The target was a putative transcriptional regulator from the Terrabacteria group.

Target sequence: MSKHVENTGAGSITAPTCAMGYAFKAIEGKWKLPVMYVLSERGAARYNEIKRELGITNMMLTNTLRDLEEYGLVNRTQYNEVPPRVEYSLTPNGYAIIPALKEFEKWGQLLLDTKK

Starting nanobody (VHH), numbered sequentially along the chain: QWQLVESGGGLVQAGGSLRLSCTASGRLYSYMPKGWYRQTAGNEREWVAYILGSGRSYYADSVKGRFTISRDNAKNTVYLQMNSLKPEDTAVYYCAAIYNPYAARRGEGGVDSWGQGTPVTVSS

Here is the predicted structure of the unmutated complex.
Amino acid sequence: MSKHVENTGAGSITAPTCAMGYAFKAIEGKWKLPVMYVLSERGAARYNEIKRELGITNMMLTNTLRDLEEYGLVNRTQYNEVPPRVEYSLTPNGYAIIPALKEFEKWGQLLLDTKK
Amino acid sequence: QWQLVESGGGLVQAGGSLRLSCTASGRLYSYMPKGWYRQTAGNEREWVAYILGSGRSYYADSVKGRFTISRDNAKNTVYLQMNSLKPEDTAVYYCAAIYNPYAARRGEGGVDSWGQGTPVTVSS
Repeated sequence: MSKHVENTGAGSITAPTCAMGYAFKAIEGKWKLPVMYVLSERGAARYNEIKRELGITNMMLTNTLRDLEEYGLVNRTQYNEVPPRVEYSLTPNGYAIIPALKEFEKWGQLLLDTKK
Repeated sequence: QWQLVESGGGLVQAGGSLRLSCTASGRLYSYMPKGWYRQTAGNEREWVAYILGSGRSYYADSVKGRFTISRDNAKNTVYLQMNSLKPEDTAVYYCAAIYNPYAARRGEGGVDSWGQGTPVTVSS
């Protein structure tokens, strides 16, 4: 990660140790961003709430949440209730990507507008 | 150094209005849920309201209909408009950055950071 602090140009975007490459790896795949979106809109959510909203399979959601936790983008919190309550929420780092996603949305809208 | 800075507190007569502001430093917190809490001497902090990045807002029963929380993401600022103030609203008001709203309103964690507080006094 931090070893690639200067932009030399060569191989920087594909290298997993450069900042851009690491960012791509952290959010890659079909479900990471949609899961983060659901959590940002709800503040927190239970597993089945995320699953129902996205129509995602158990295997994909479980893997996606684990990956997001490993990148420090999602928290899993268990409350001692009967039955136990488990909730997922974004971390501060997870919330930090939202401005960048808004810029991606603008670009995506441009592409859609030119698709005829 | 505080990452959240409150302003707008002061002395007001019962029935009056105040608007509190909370400005967050840096864009890392611009879409994080924000909330207001209040505390009187000798008591725990009490949740008042919170607002999601989307603008959806939630209120404690004691302030519904009188207080309105809003946000301006471009200014990284959250507001609490307090109308029809009562002496019971007298407290130090704290802004909070919240990553788990369910936990935060129950006093069970979920708050990333707090402001320094702004005192509000409502005289009868």

All structures and outcomes described here were computed, and binding was never measured.

Trial 1 made the replacement Y102->N in the binder's CDR3, where the tyrosine had rested against target E87. The resulting design was expected to be a stronger binder and became the running best. N102 stayed against E87 and also formed a hydrogen bond to it, while binder R106 gained a contact with target Y79. An amide can donate a hydrogen bond to a carboxylate, which may have accounted for the gain in this setting.

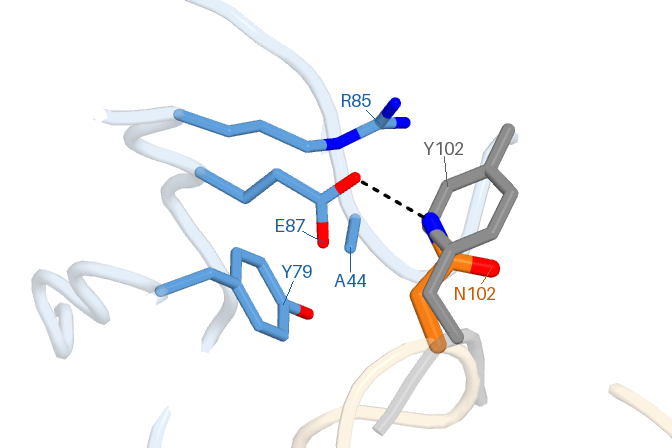
Close-up of Y102->N, with the old side chain in gray, the new one in orange, and target A44, Y79, R85 and E87 in blue. In every panel, a dashed line is a polar contact in that particular model; a bond that most other predictions lack is treated as absent in the text.

In trial 2, N100->W changed a CDR3 asparagine that was hydrogen-bonded to target T77 and lay against target S89. The replacement was computed to be highly unfavorable and was discarded. The model could no longer place the binder reliably, so no new contacts could be assigned. The large indole probably did not fit a site occupied by a small polar amide.

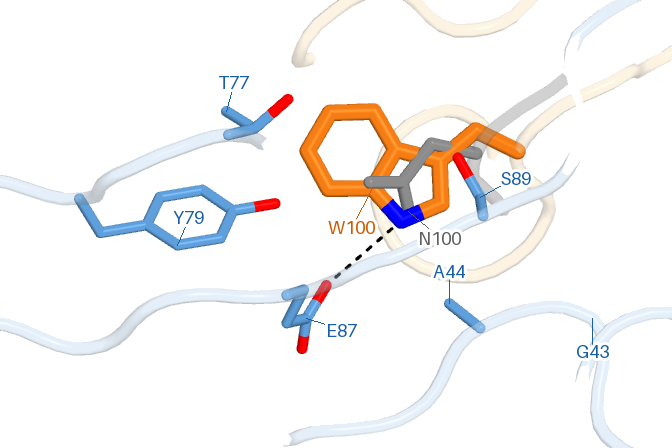
Binder N100->W, shown with target residues including T77, Y79, E87 and S89.

Trial 3 tested D112->T, late in CDR3, where the aspartate touched target P92. The design ranked about level with the running best, and D112 was retained. Threonine only grazed P92, suggesting that neither the negative charge nor the closeness of this contact mattered much.

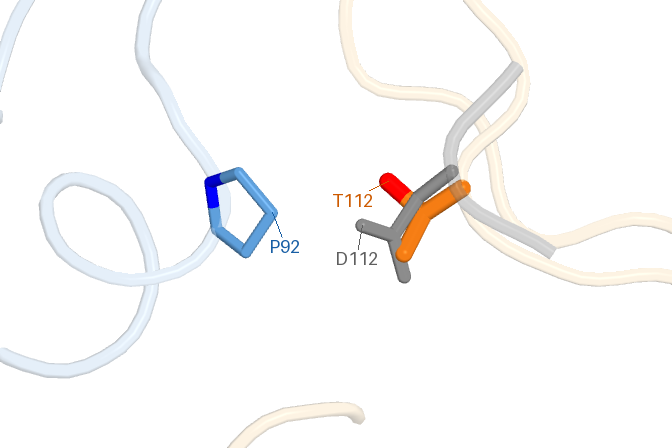
Binder D112->T beside target P92.

Trial 4 introduced N100->F at the CDR3 asparagine that bonded to target T77 and contacted target S89. By the model, this variant was far less likely to bind, and it was dropped. No dependable arrangement of the complex emerged. Phenylalanine is smaller than tryptophan but fared similarly, which pointed to poor tolerance of aromatic bulk, a need for the amide's hydrogen bonding, or both.

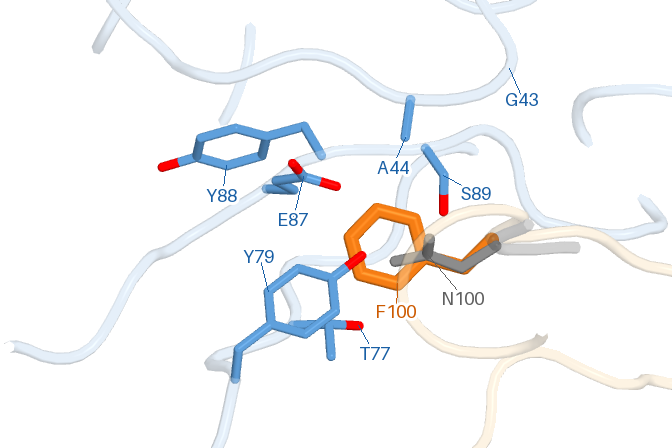
Binder N100->F among target residues including T77, Y79, E87 and S89.

Trial 5 moved to CDR1 with P33->S, replacing a proline that lay against the ring of target Y95. The change was expected to hurt greatly, so the proline stayed. The binder's position on the target became uncertain. Serine is more polar and more flexible than proline, and it may have given up both a nonpolar surface for Y95 and a restraint on the loop.

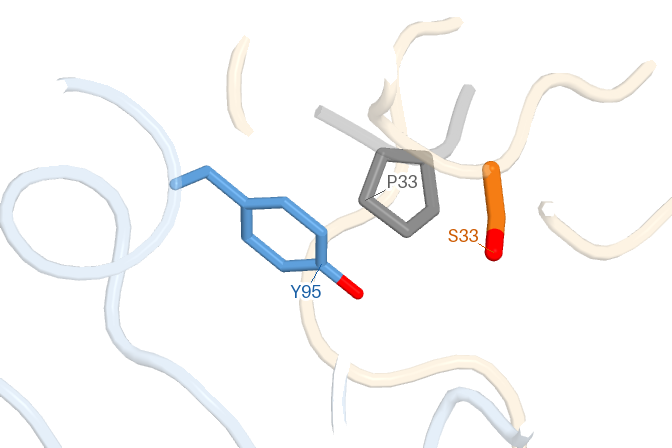
Binder P33->S next to target Y95.

In trial 6, Y99->T replaced a CDR3 tyrosine that was in contact with target P92. This design ranked higher and took over as the running best. T99 kept the contact with P92 and added one with target T91. A side chain less bulky than an aromatic ring probably settled more easily against this part of the target, where a loop leads into a helix.

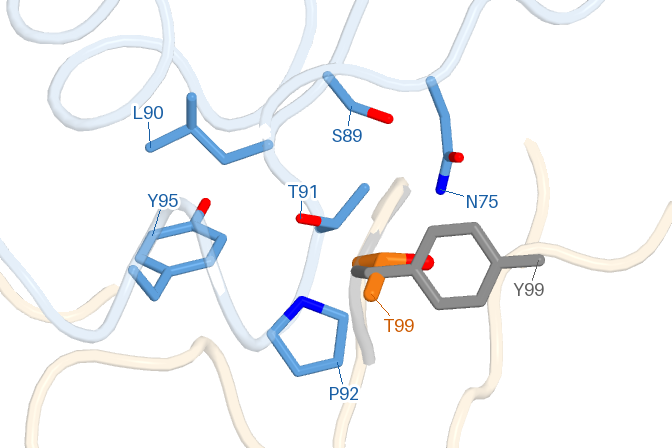
Binder Y99->T with target N75, S89, L90, T91, P92 and Y95.

Trial 7 made the replacement S54->N in CDR2, at a serine that had no consistent contact with the target. It was computed to be favorable and was carried forward alongside N102 and T99. N54 formed hydrogen bonds to both the backbone and the side chain of target E41. The longer asparagine appeared to bridge a gap that serine could not, giving CDR2 a polar attachment to the target.

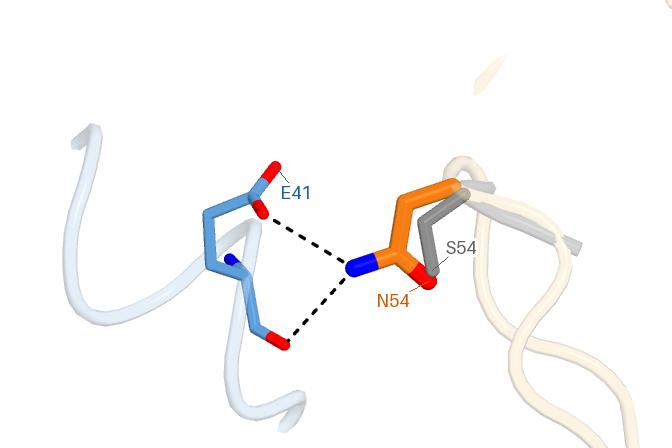
Binder S54->N beside target E41.

Trial 8 examined P33->I, at the CDR1 proline that sat against target Y95. The variant ranked far lower than the running best and was set aside. Isoleucine still touched Y95 and also reached target G43, but binder N54 lost a hydrogen bond to target E41. Nonpolar contact with Y95 was therefore apparently not enough. The branched side chain, or the loss of proline's backbone constraint, may have shifted the neighboring CDR2.

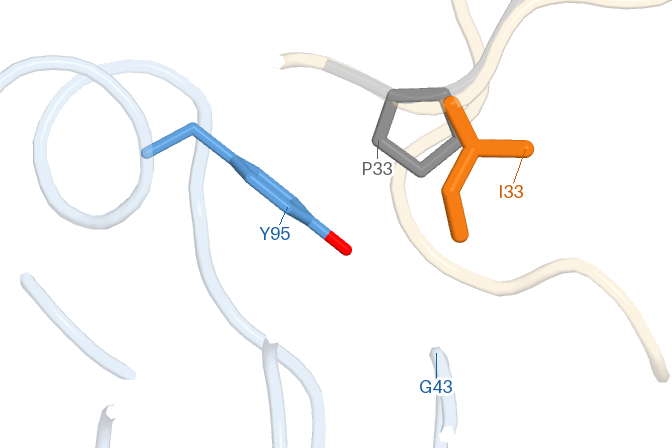
Binder P33->I with target G43 and Y95.

In trial 9, T99->Y restored the starting residue in place of the CDR3 threonine that contacted target T91 and P92. The design was expected to be a weaker binder, and T99 was kept. Tyrosine touched target N75 and P92, while binder N100 lost the hydrogen bond that it made by this stage to target E87. In agreement with trial 6, the ring seemed too bulky here and may have displaced the adjacent part of the loop.

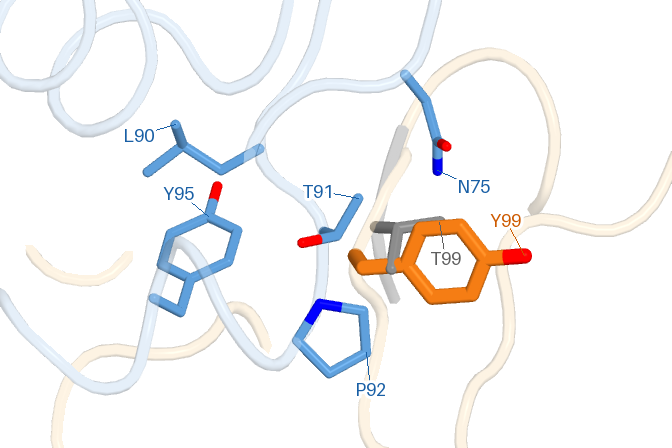
Binder T99->Y with target N75, L90, T91, P92 and Y95.

Trial 10 tried T99->L at the same threonine, which lay against target T91 and P92. The replacement was computed to be roughly neutral and was not adopted. Leucine preserved both contacts, and its backbone formed a hydrogen bond to target S89. Elsewhere, binder R106 came against target R85, whereas binder N102 lost its hydrogen bond and packing with target E87. The position evidently accepted an aliphatic side chain, with gains and losses along CDR3 perhaps canceling.

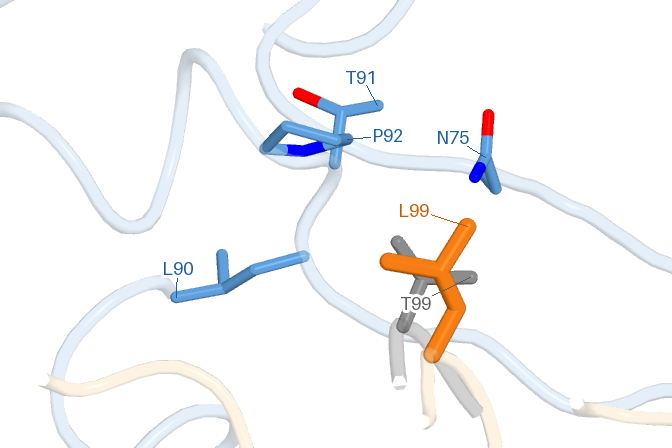
Binder T99->L near target N75, L90, T91 and P92.

Trial 11 introduced P33->Y, exchanging the CDR1 proline that met target Y95 for an aromatic residue. The model made this design much less likely to bind, and the running best was unchanged. It yielded no trustworthy binding geometry. With small polar, branched and aromatic replacements all strongly disfavored, the likeliest reading was that this site depended on proline's compact shape and restricted backbone.

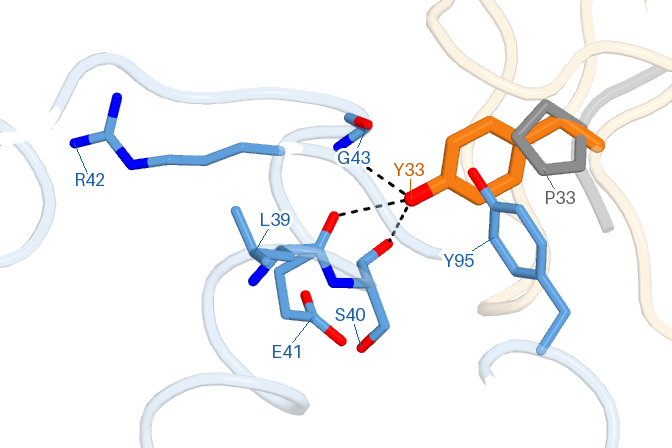
Binder P33->Y with target residues L39 through G43 and Y95.

In trial 12, L52->I altered a CDR2 leucine that only brushed target E41, R42 and G43. The replacement was expected to hurt and was not kept. I52 settled against R42, but binder N54 lost a hydrogen bond to target E41, as it had in trial 8. Moving the side-chain branch closer to the backbone may have nudged CDR2, trading a useful polar interaction for a less valuable packing contact.

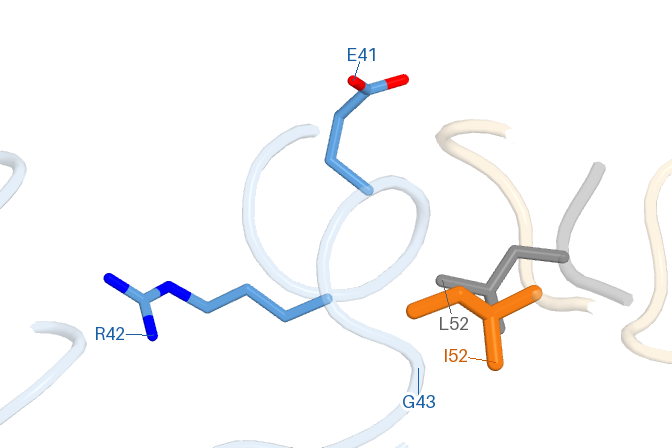
Binder L52->I beside target E41, R42 and G43.

Trial 13 tested R56->N in CDR2, where the arginine made only glancing contact with target E41. By the model, the variant was about as likely to bind as the running best, which stayed in place. N56 had no persistent partner on the target. Despite their opposite charges, R56 and E41 seemed to contribute little as a pair.

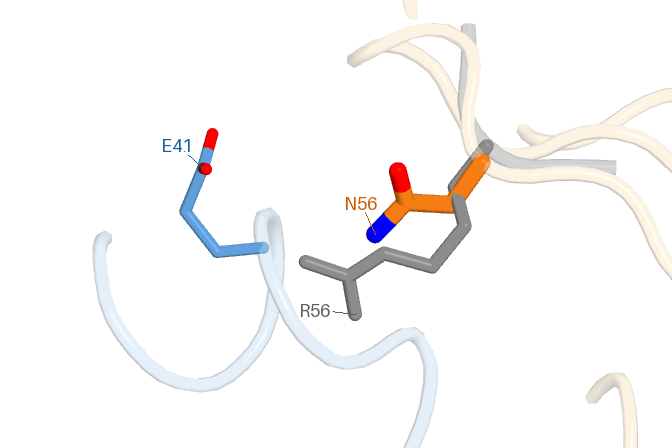
Binder R56->N near target E41.

Trial 14 made the replacement R106->Y at a CDR3 arginine that leaned on target Y79 and lay near the similarly charged target R85. The ranking was essentially unchanged, and R106 remained. Tyrosine made no lasting contact with the target. Any relief from charge repulsion may have been offset by the loss of packing against Y79.

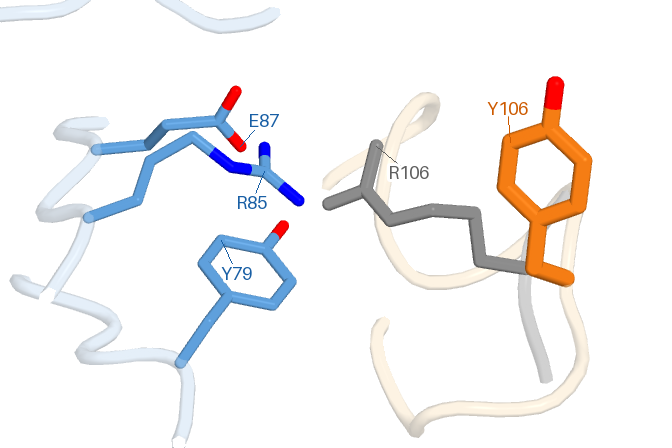
Binder R106->Y with target Y79, R85 and E87.

In trial 15, R56->S shortened the CDR2 arginine that lightly touched target E41. The change was expected neither to help nor to hurt, and it was not carried forward. Like asparagine before it, serine did not engage the target in any sustained way. Together, these results suggested that position 56 lay at the tolerant edge of the interface.

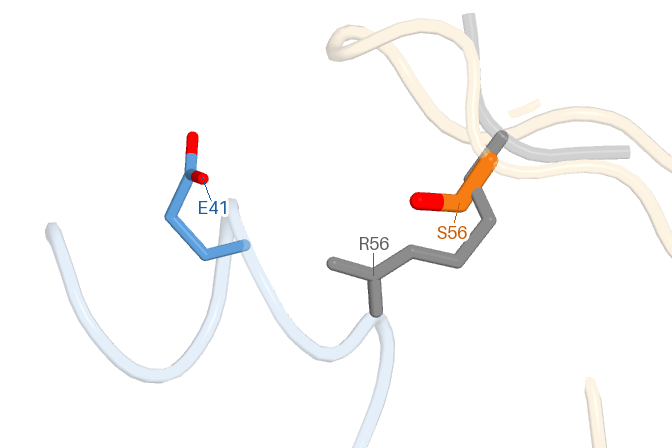
Binder R56->S near target E41.

Trial 16 examined T99->I, at the CDR3 threonine resting on target T91 and P92. The design ranked about the same as the running best, so threonine was retained. I99 contacted target N75 and P92 and made a backbone hydrogen bond to target S89. Binder R56 gained a hydrogen bond to the backbone of target E41, and binder R106 met target R85. Against this, binder N102 lost its interactions with target E87, and binder E108 approached the similarly charged target E81. These shifts may have balanced, and the results with leucine and isoleucine implied that threonine's hydroxyl was dispensable.

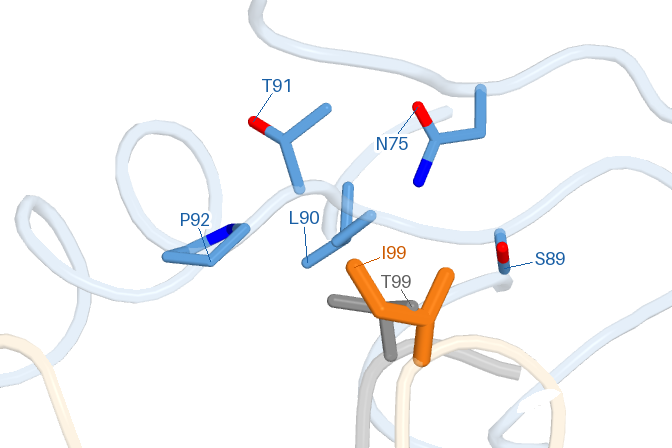
Binder T99->I with target N75, S89, L90, T91 and P92.

Trial 17 applied N102->Y, returning to the starting residue where the CDR3 asparagine touched and hydrogen-bonded to target E87. It was computed to make little difference, and N102 stayed. Y102 lay against target A44 and E87 and formed a hydrogen bond to the A44 backbone, while binder E108 again came near target E81. The starting tyrosine had lacked that hydrogen bond, which may explain why this reversal did not undo the gain of trial 1. The value of a residue here seemed to depend on the rest of the design.

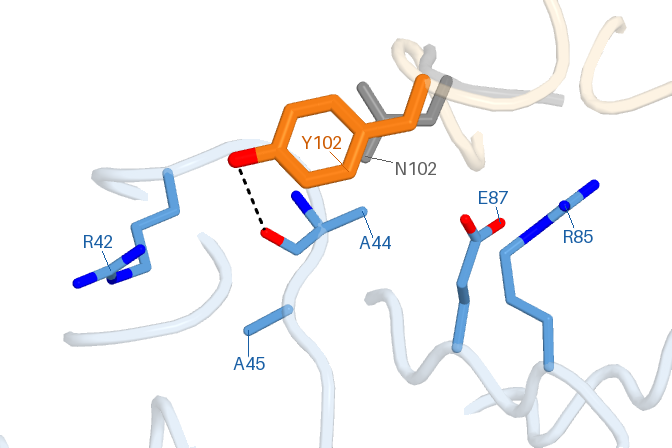
Binder N102->Y with target R42, A44, A45, R85 and E87.

In trial 18, N102->D changed the same asparagine, with its hydrogen bond and packing to target E87. This variant was expected to be a weaker binder and was discarded. D102 made neither interaction and placed a negative charge near E87. Because aspartate and asparagine are almost the same shape, the penalty most likely came from exchanging a hydrogen-bond donor for a repelling carboxylate.

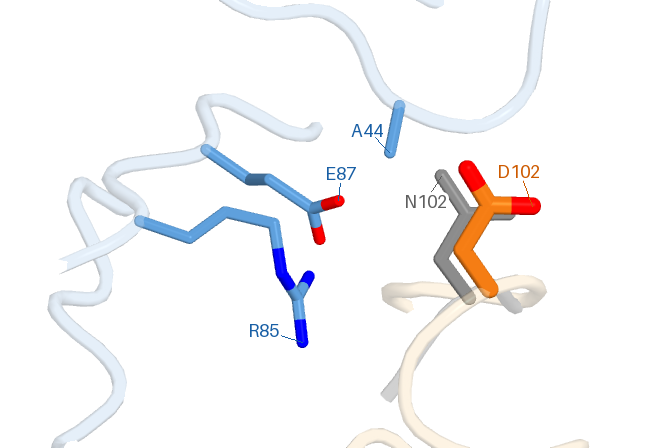
Binder N102->D with target A44, R85 and E87.

Trial 19 introduced E108->L in CDR3, where the glutamate lay against target Y79. The replacement was expected to help, and the design became the running best. L108 also lay against Y79, so the contacts alone did not explain the gain. Leucine may have offered the aromatic ring a better nonpolar surface. Removing a negative charge may also have suited the nearby target E81, which E108 had approached in trials 16 and 17.

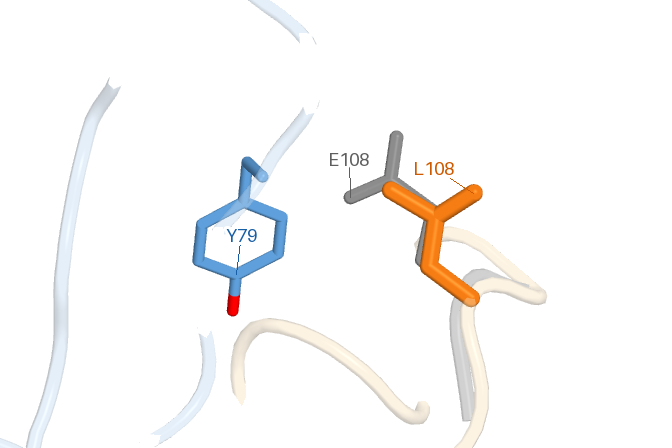
Binder E108->L beside target Y79.

The best design overall came from trial 19 and carried S54->N, Y99->T, Y102->N and E108->L. It ranked far higher than the starting nanobody, although its interface was predicted with only moderate confidence.

Final sequence: QWQLVESGGGLVQAGGSLRLSCTASGRLYSYMPKGWYRQTAGNEREWVAYILGNGRSYYADSVKGRFTISRDNAKNTVYLQMNSLKPEDTAVYYCAAITNPNAARRGLGGVDSWGQGTPVTVSS

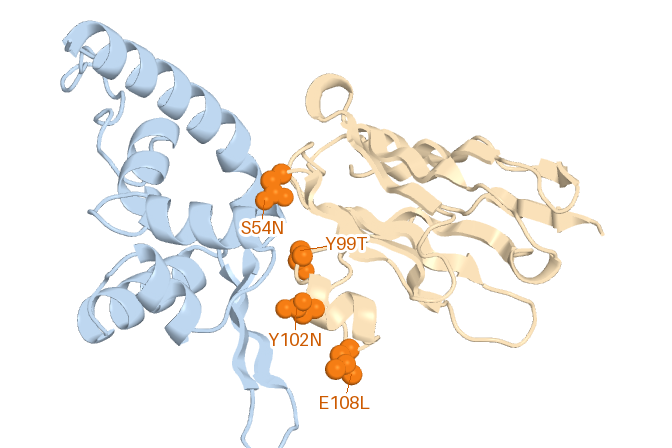
The whole final complex, with the target in pale blue, the binder in pale orange, and side chains that differ from the start as orange spheres.

Taken together, the predictions favored a binder that combined nonpolar packing with well-placed neutral amides. In CDR1, Y31 lay against target I98, P99 and K102, M32 against target P92 and Y95, and P33 against Y95. Only position 33 was varied among these, and proline was strongly preferred to serine, isoleucine or tyrosine. In CDR2, the model favored asparagine at 54 for its hydrogen bonds to target E41, with leucine rather than isoleucine at 52.

In CDR3, the predictions favored a nonaromatic residue at 99 against target P92, with threonine, leucine and isoleucine about equal. They favored asparagine at 100, which ended up against target S89 and hydrogen-bonded to target E87. Position 102 suited an uncharged hydrogen-bond donor, either asparagine or, in the later design, tyrosine. Leucine was preferred to glutamate at 108, where it joined binder A103 and R106 around target Y79. Binder positions 56, 106 and 112 tolerated the replacements tried, although R106 formed a salt bridge with target E81 in the final complex. The changes that the predictions disfavored were losing the proline at 33, placing aromatic rings at 99 or 100, setting a negative charge beside target E87, and loosening the hold of binder N54 on target E41.